The target is the UPF0235 protein MCMEM_0202 from Methanococcoides: MSFENALKNKGDSTTIDLEVTPGAKKAIFPGGYNQWRQRIEIRLTSAAQKGKANDELITTLADFFGTSTSSVIIKAGSRSTKKTVEIYDLKYDEAVKTLGDLI

The starting binder is a nanobody: QVQLQESGGGLVQAGGSLRLSCTTSGRTSRLVQYSWFRQAPGEEREFVGAIGWVRGKTYYADSVKGRFTISRDNAKNTFYLQMNSLKTEDTAVYYCAAALYAGGPYEESAYDYWGQGTQVTVSS

The predicted pose of the binder on its target:
Amino acid sequence: MSFENALKNKGDSTTIDLEVTPGAKKAIFPGGYNQWRQRIEIRLTSAAQKGKANDELITTLADFFGTSTSSVIIKAGSRSTKKTVEIYDLKYDEAVKTLGDLI
Amino acid sequence: QVQLQESGGGLVQAGGSLRLSCTTSGRTSRLVQYSWFRQAPGEEREFVGAIGWVRGKTYYADSVKGRFTISRDNAKNTFYLQMNSLKTEDTAVYYCAAALYAGGPYEESAYDYWGQGTQVTVSS
Repeated sequence: MSFENALKNKGDSTTIDLEVTPGAKKAIFPGGYNQWRQRIEIRLTSAAQKGKANDELITTLADFFGTSTSSVIIKAGSRSTKKTVEIYDLKYDEAVKTLGDLI
Repeated sequence: QVQLQESGGGLVQAGGSLRLSCTTSGRTSRLVQYSWFRQAPGEEREFVGAIGWVRGKTYYADSVKGRFTISRDNAKNTFYLQMNSLKTEDTAVYYCAAALYAGGPYEESAYDYWGQGTQVTVSS
């Protein structure tokens, strides 16, 4: 039940497991927690076209957490709707608190 | 269920300063992104600046960078636009807006709630 299952503590960084929906009317993050897939949902306006959706993903996460875009790295699933992103300069406890206020 | 109300608009001479306030009320706990837009007569509404809730990351239109500053006061449920070195082209109705979701800080469509606007007039 806990969205924390989508997160991993990496010390000075945090990974987040995401379920990405491209082609939406507007960007939405966080879009909720999918407990069956253990992923936090994100909706993006970009089509599933490689590169554009990934760029929007990085920007949306950086905007939400208040980090630089260079701190947001797609670690897995670059060509998949199931992605894992590592956000440098974002500590686990901060990520949990921030997302918990909204999910 | 969120209401936004601008205040602080008025008449100011070029080179002067003015601070706008946007007070939020209602179910504000889900708001994560706040902005100012402006609209001059006969023009489309344009982005001025935005601030994120989590770490206060700020965004500005190129035309106002270095002159305008967005800040917030969580205790008062209020965010501000400090406008310095005002120019006659800054004359517009200024609107505050707030969003339930992050993303697209420059886009009107990102914002779920809007104020009614406050007039800023910069005279030469």

The site combines hydrophobic target residues, including F64, F65 and L102, with the acidic D63, D89 and E94 and a loop bearing K26. Numbering is sequential along each chain and follows no antibody scheme. Nothing here is measured: every structure and outcome is a model's prediction. Each mutant is made from, and compared with, the best design so far, called the template.

Will the target be bound less tightly after V32A? Yes, far less tightly, by prediction. In CDR1, V32 rests against target L102, and with alanine the model cannot place the binder reliably. The methyl group is probably too short to maintain that hydrophobic contact.

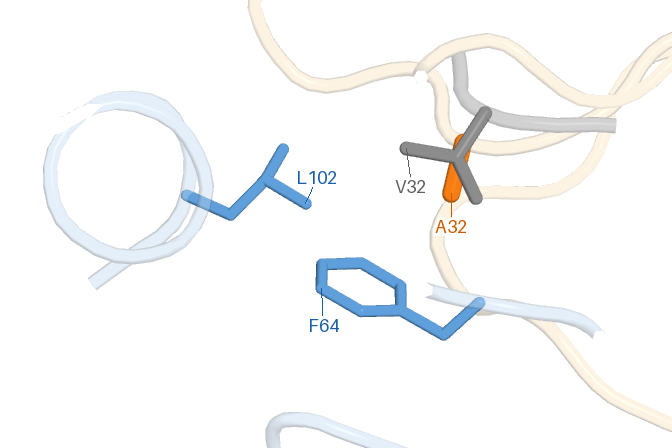
V32A, with the old side chain gray, the new one orange, and target F64 and L102 blue. Only one of the repeated predictions is pictured each time, with dashes for its possible hydrogen bonds; the discussion ignores those that don't recur across predictions.

With A102L, does the binder become less sticky toward the target? Yes, it is predicted to be much less sticky. A102 in CDR3 lies against target F64, while the mutant has no dependable docked position. Leucine suits an aromatic neighbour chemically, so the likely problem is room.

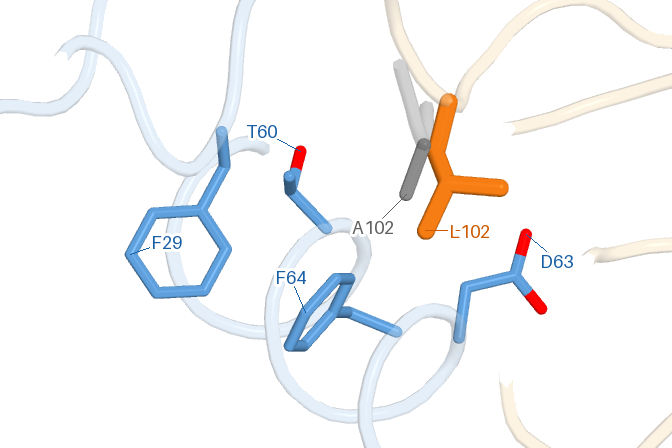
A102L beside target F29, T60, D63 and F64.

Would S109D hurt how the binder sticks? No, the model expects no real effect. Serine and aspartate alike only graze target K26 from CDR3, so the new charge gains no salt bridge. Binder R55 loses its hydrogen bond to the target's F65 backbone, and the template stays unchanged.

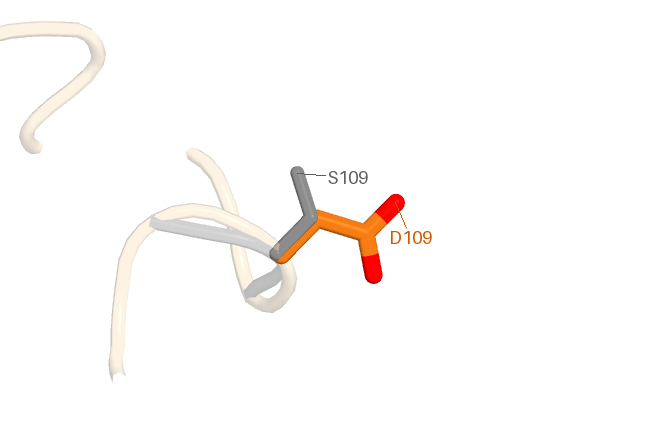
S109D, with no target residue near enough to draw.

Does K57S make the binder stick better? No, predicted binding is far worse. K57 in CDR2 forms a salt bridge with target D63, leans on G66 and hydrogen-bonds to the T67 backbone. Serine lacks both the charge and the reach, which may explain why no convincing complex emerges.

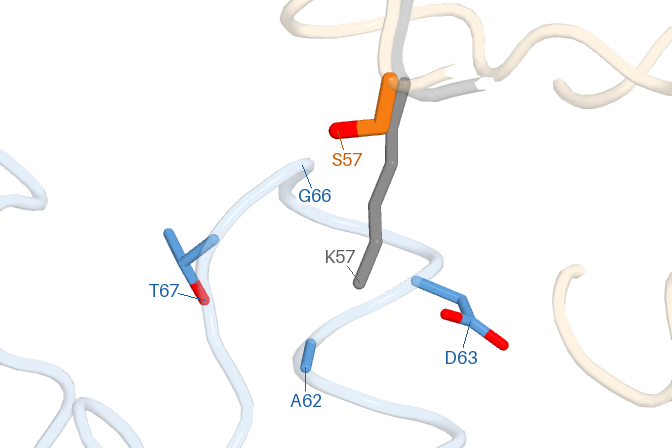
K57S beside target D63, G66 and T67.

Does K57T undermine what the template already does well? Yes, severely, in the prediction. Threonine is also short and neutral, presumably unable to replace lysine at target D63 and T67, and the binder's placement is again uncertain.

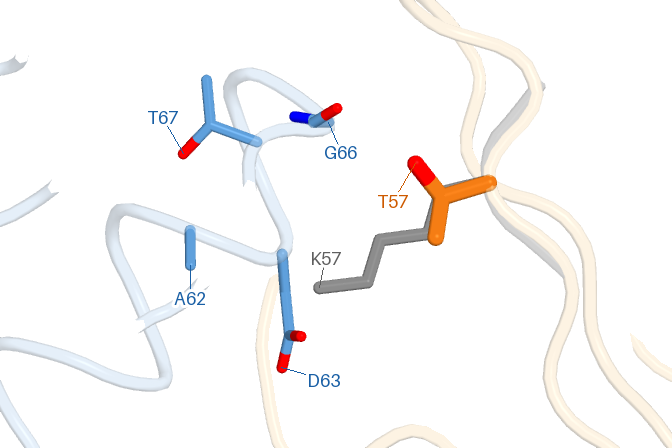
K57T laid onto the template's pose, near target D63, G66 and T67.

In what direction, if any, would Y34W move binding? Upward, the model predicts, and this mutant becomes the template. Neither ring at this CDR1 position touches the target steadily. However, binder W53 gains packing against target F64, T98 and L102, while binder R55 loses its hydrogen bond to the F65 backbone. The larger ring may act indirectly, by positioning CDR2.

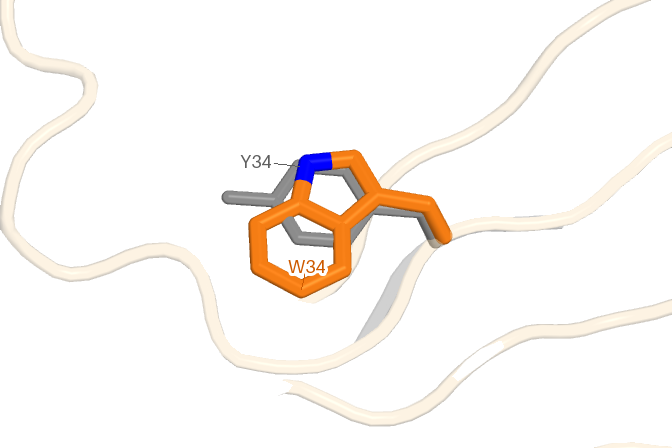
Y34W, with no target residue near enough to draw.

Will the target be held less tightly after G103R? Yes, a much weaker hold is expected. G103 in CDR3 just brushes target D63, and arginine leaves the binding arrangement unresolved. Despite the nearby acid, the loop may need glycine's small size or backbone freedom.

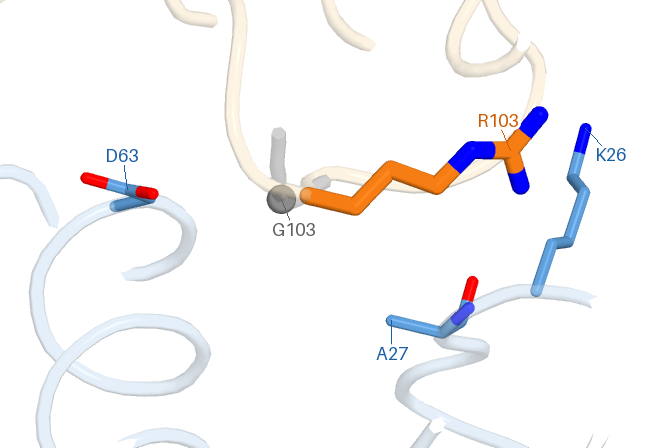
G103R laid onto the template's pose, near target K26, A27 and D63.

Does the K57R mutant become less sticky? Yes, it is predicted to be less sticky. Arginine keeps lysine's contacts with target D63, G66 and T67, but binder Y59 and A102 stop packing against D63. The broader charged group seems to preserve the salt bridge while disturbing its surroundings.

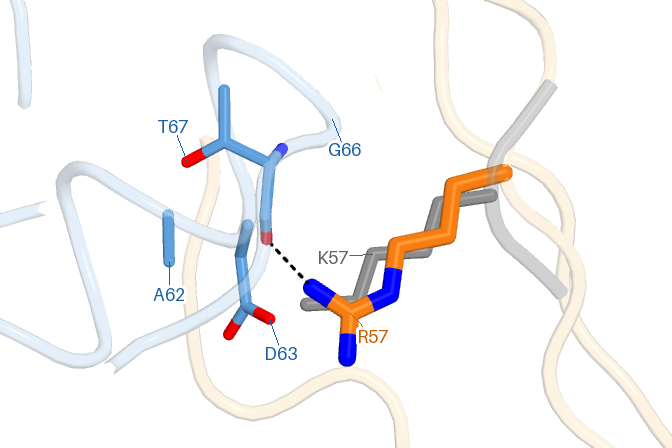
K57R beside target D63, G66 and T67.

Would K57S hurt now that the template carries Y34W? Yes, it is predicted to hurt badly again. Without the lysine that pairs with target D63, the model finds no trustworthy fit. The packing gained elsewhere apparently cannot compensate.

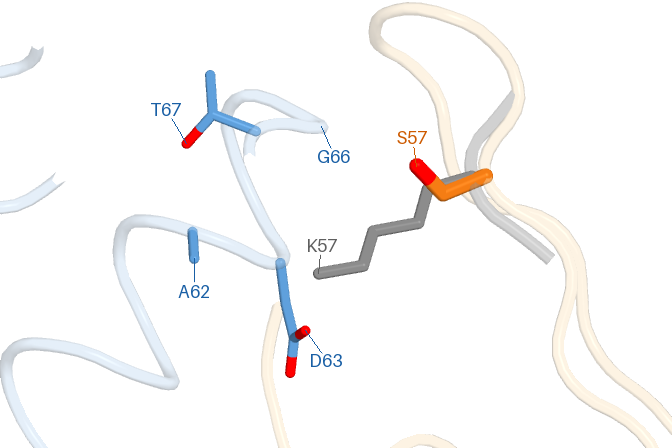
K57S beside target A62, D63, G66 and T67.

Does K57W improve the binder's grip? No, the computed grip is far worse. The lysine's bonds to target D63 and T67 give way to an ill-defined complex. With small and large neutral residues both faring worse than arginine, this position appears to need a positive charge on a long, slender chain.

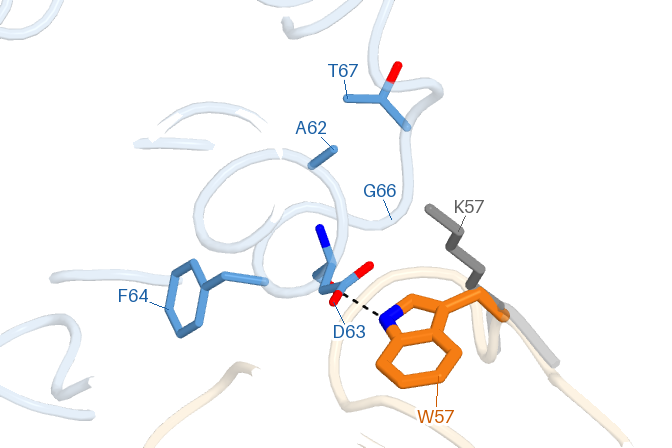
K57W beside target D63, F64, G66 and T67.

Does G104I undermine the template? Yes, predicted binding falls sharply. G104 in CDR3 makes only glancing contact with target D63, yet the mutant cannot be docked with any certainty. A branched side chain may crowd the loop or forbid a turn that glycine allows.

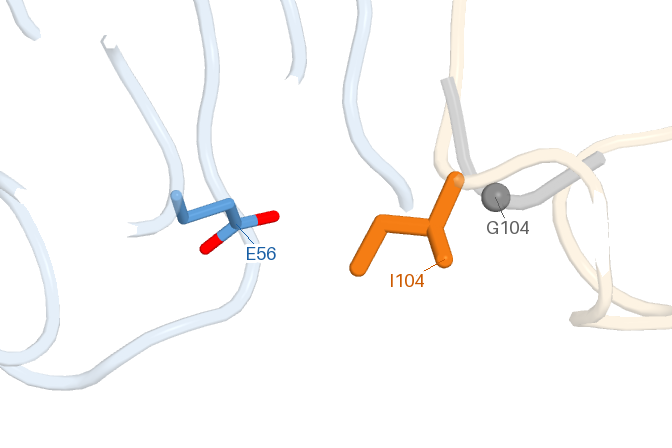
G104I beside target E56.

Which way, if any, would A110Y move binding? Downward, by prediction. A110 in CDR3 hardly reaches target K26, whereas tyrosine lies against both K26 and A27. The added contact does not explain the decline.

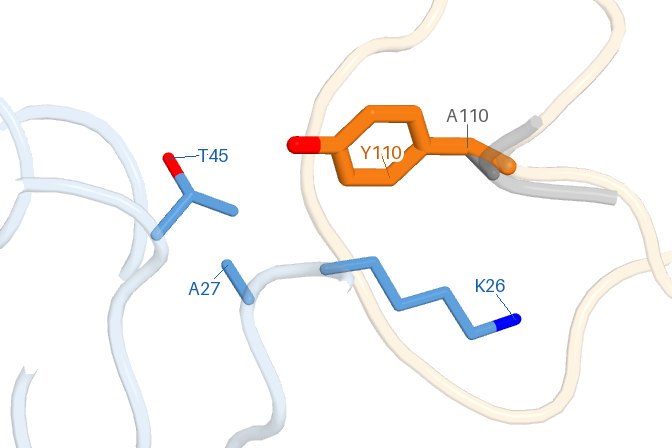
A110Y beside target K26, A27 and T45.

Will binding be looser after V32W? Yes, far looser in the model. Valine's contact with target L102 is replaced by no reliable arrangement. Since alanine also does poorly, the space seems suited to a medium-sized hydrophobic side chain.

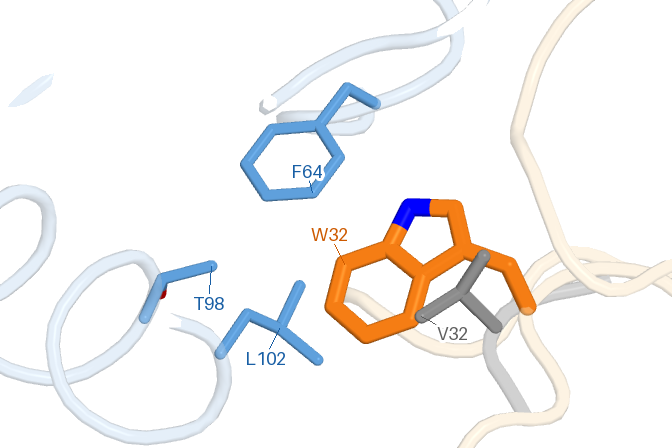
V32W beside target F64, T98 and L102.

With R30G, does the binder lose stickiness? Yes, a large loss is predicted. R30 in CDR1 lies along target L102 and hydrogen-bonds to its backbone, while glycine scarcely meets it. Binder V54 also loses contact with target F64 and T98, suggesting that R30 helps seat the neighbouring loop.

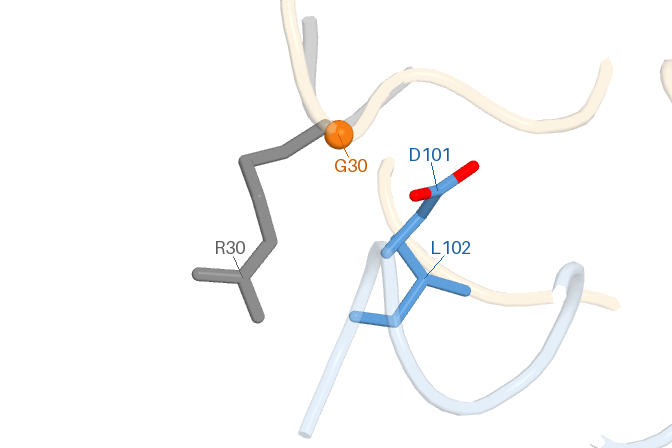
R30G beside target D101 and L102.

Would V54I hurt the binder's hold? Yes, it is expected to hurt greatly. V54 in CDR2 nestles against target F64, F65 and T98. Isoleucine keeps F65 and T98 but loses F64, so even one extra carbon may spoil a close fit.

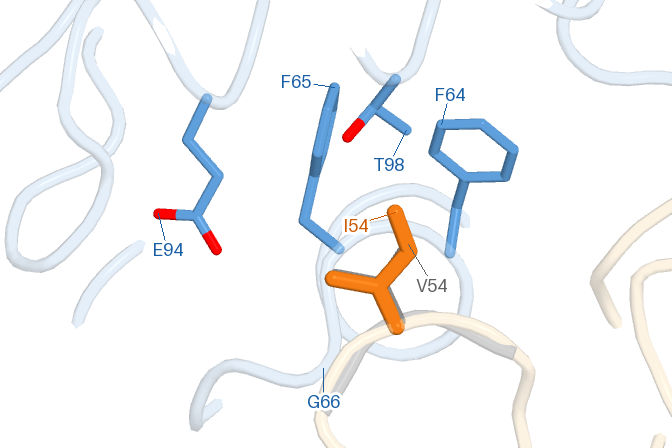
V54I beside target F64, F65 and T98.

Does W53R make the binder stick better? Yes, it improves predicted binding and joins Y34W in the template. Tryptophan at this CDR2 position covers target F64, T98, D101 and L102, whereas arginine forms a salt bridge with D101. Pairing with that acid appears to be worth more than the ring's broad packing.

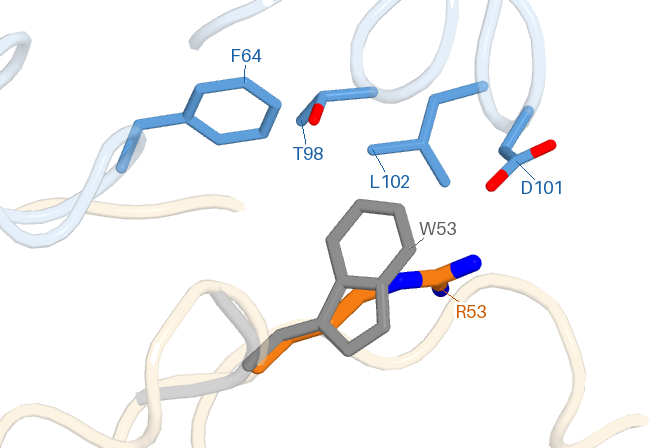
W53R beside target F64, T98, D101 and L102.

Does R55Q undercut the template's strengths? Yes, heavily, according to the model. R55 in CDR2 forms salt bridges with target D89 and E94, hydrogen-bonds to the D89 backbone and touches G66. With glutamine the binder has no clear placement, probably because a neutral amide cannot replace those charge pairs.

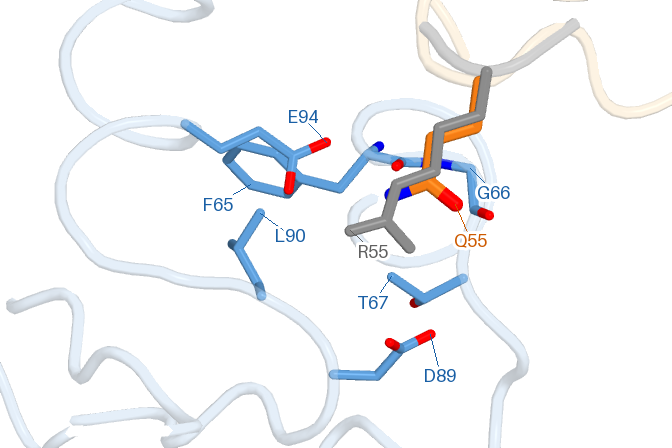
R55Q laid onto the template's pose, near target G66, D89 and E94.

In what direction, if any, would Q33T shift binding? Upward, by prediction, and the mutation is carried forward. Neither side chain at this CDR1 position keeps contact with the target, but binder A102 gains a backbone-to-backbone hydrogen bond with target F29. Threonine may help by adjusting how CDR3 sits.

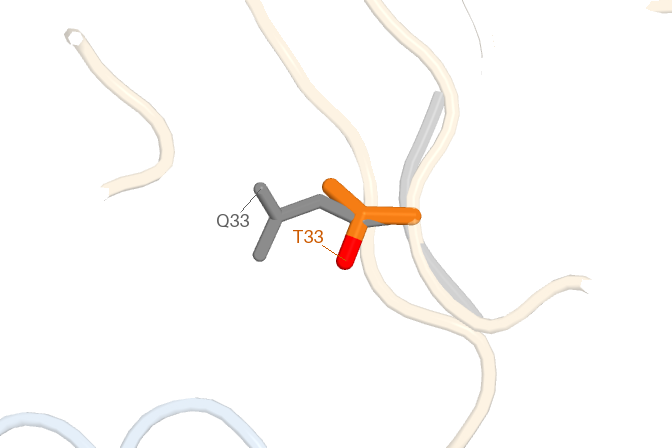
Q33T, with no target residue near enough to draw.

Will the target be bound less tightly after D112W? Yes, much less tightly, the model predicts. D112 in CDR3 forms a salt bridge with target K26, which tryptophan merely rests against. Binder R53 also loses its bridge to target D101, and packing seems a poor substitute for these charge pairs.

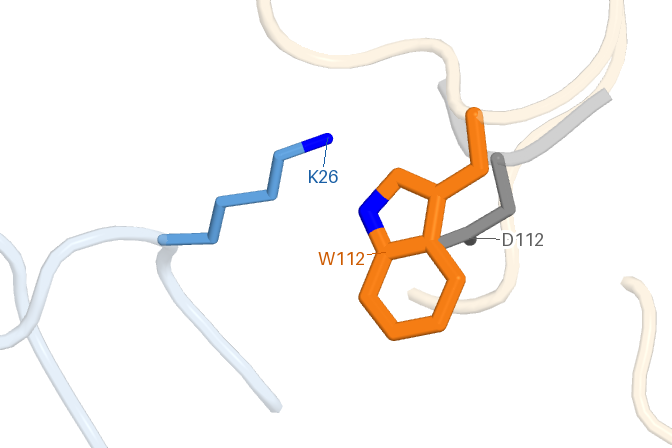
D112W beside target K26.

Which design is best overall? The one carrying Q33T, Y34W and W53R, which is modelled with confidence and predicted to bind far better than the start: QVQLQESGGGLVQAGGSLRLSCTTSGRTSRLVTWSWFRQAPGEEREFVGAIGRVRGKTYYADSVKGRFTISRDNAKNTFYLQMNSLKTEDTAVYYCAAALYAGGPYEESAYDYWGQGTQVTVSS

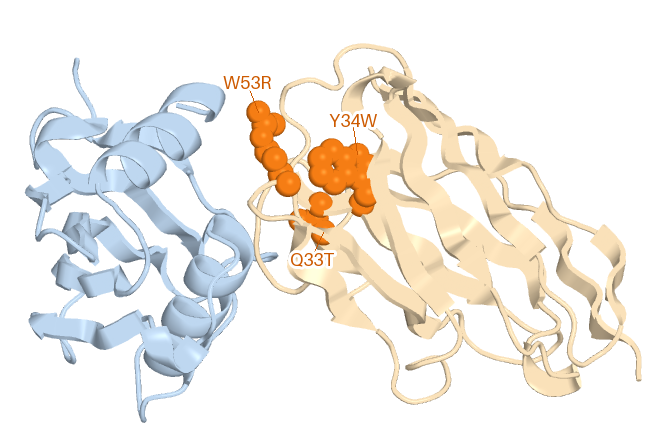
The final complex, with the target pale blue, the binder pale orange and the side chains that differ from the start as orange spheres.

What does this target want from a binder? The predictions favor complementary charges around closely fitted hydrophobic contacts. Binder R53 pairs with target D101, R55 with D89 and E94, K57 with D63, and D112 with K26. At binder position 57, lysine is preferred even to arginine.

They also favor modest side chains on the hydrophobic surface: binder V32 against target L102, V54 against F64, F65 and T98, and A102 against F64. Binder R30 holds the target's L102 backbone. Binder Y59 and P105 meet target D63, and Y101 meets I28, though no mutant tests these positions. Behind the interface, binder T33 and W34 seem to help indirectly.

The predictions argue against neutralizing the salt bridges, stripping the side chain from binder R30, resizing V32, V54 or A102, and adding bulk at G103, G104 or A110.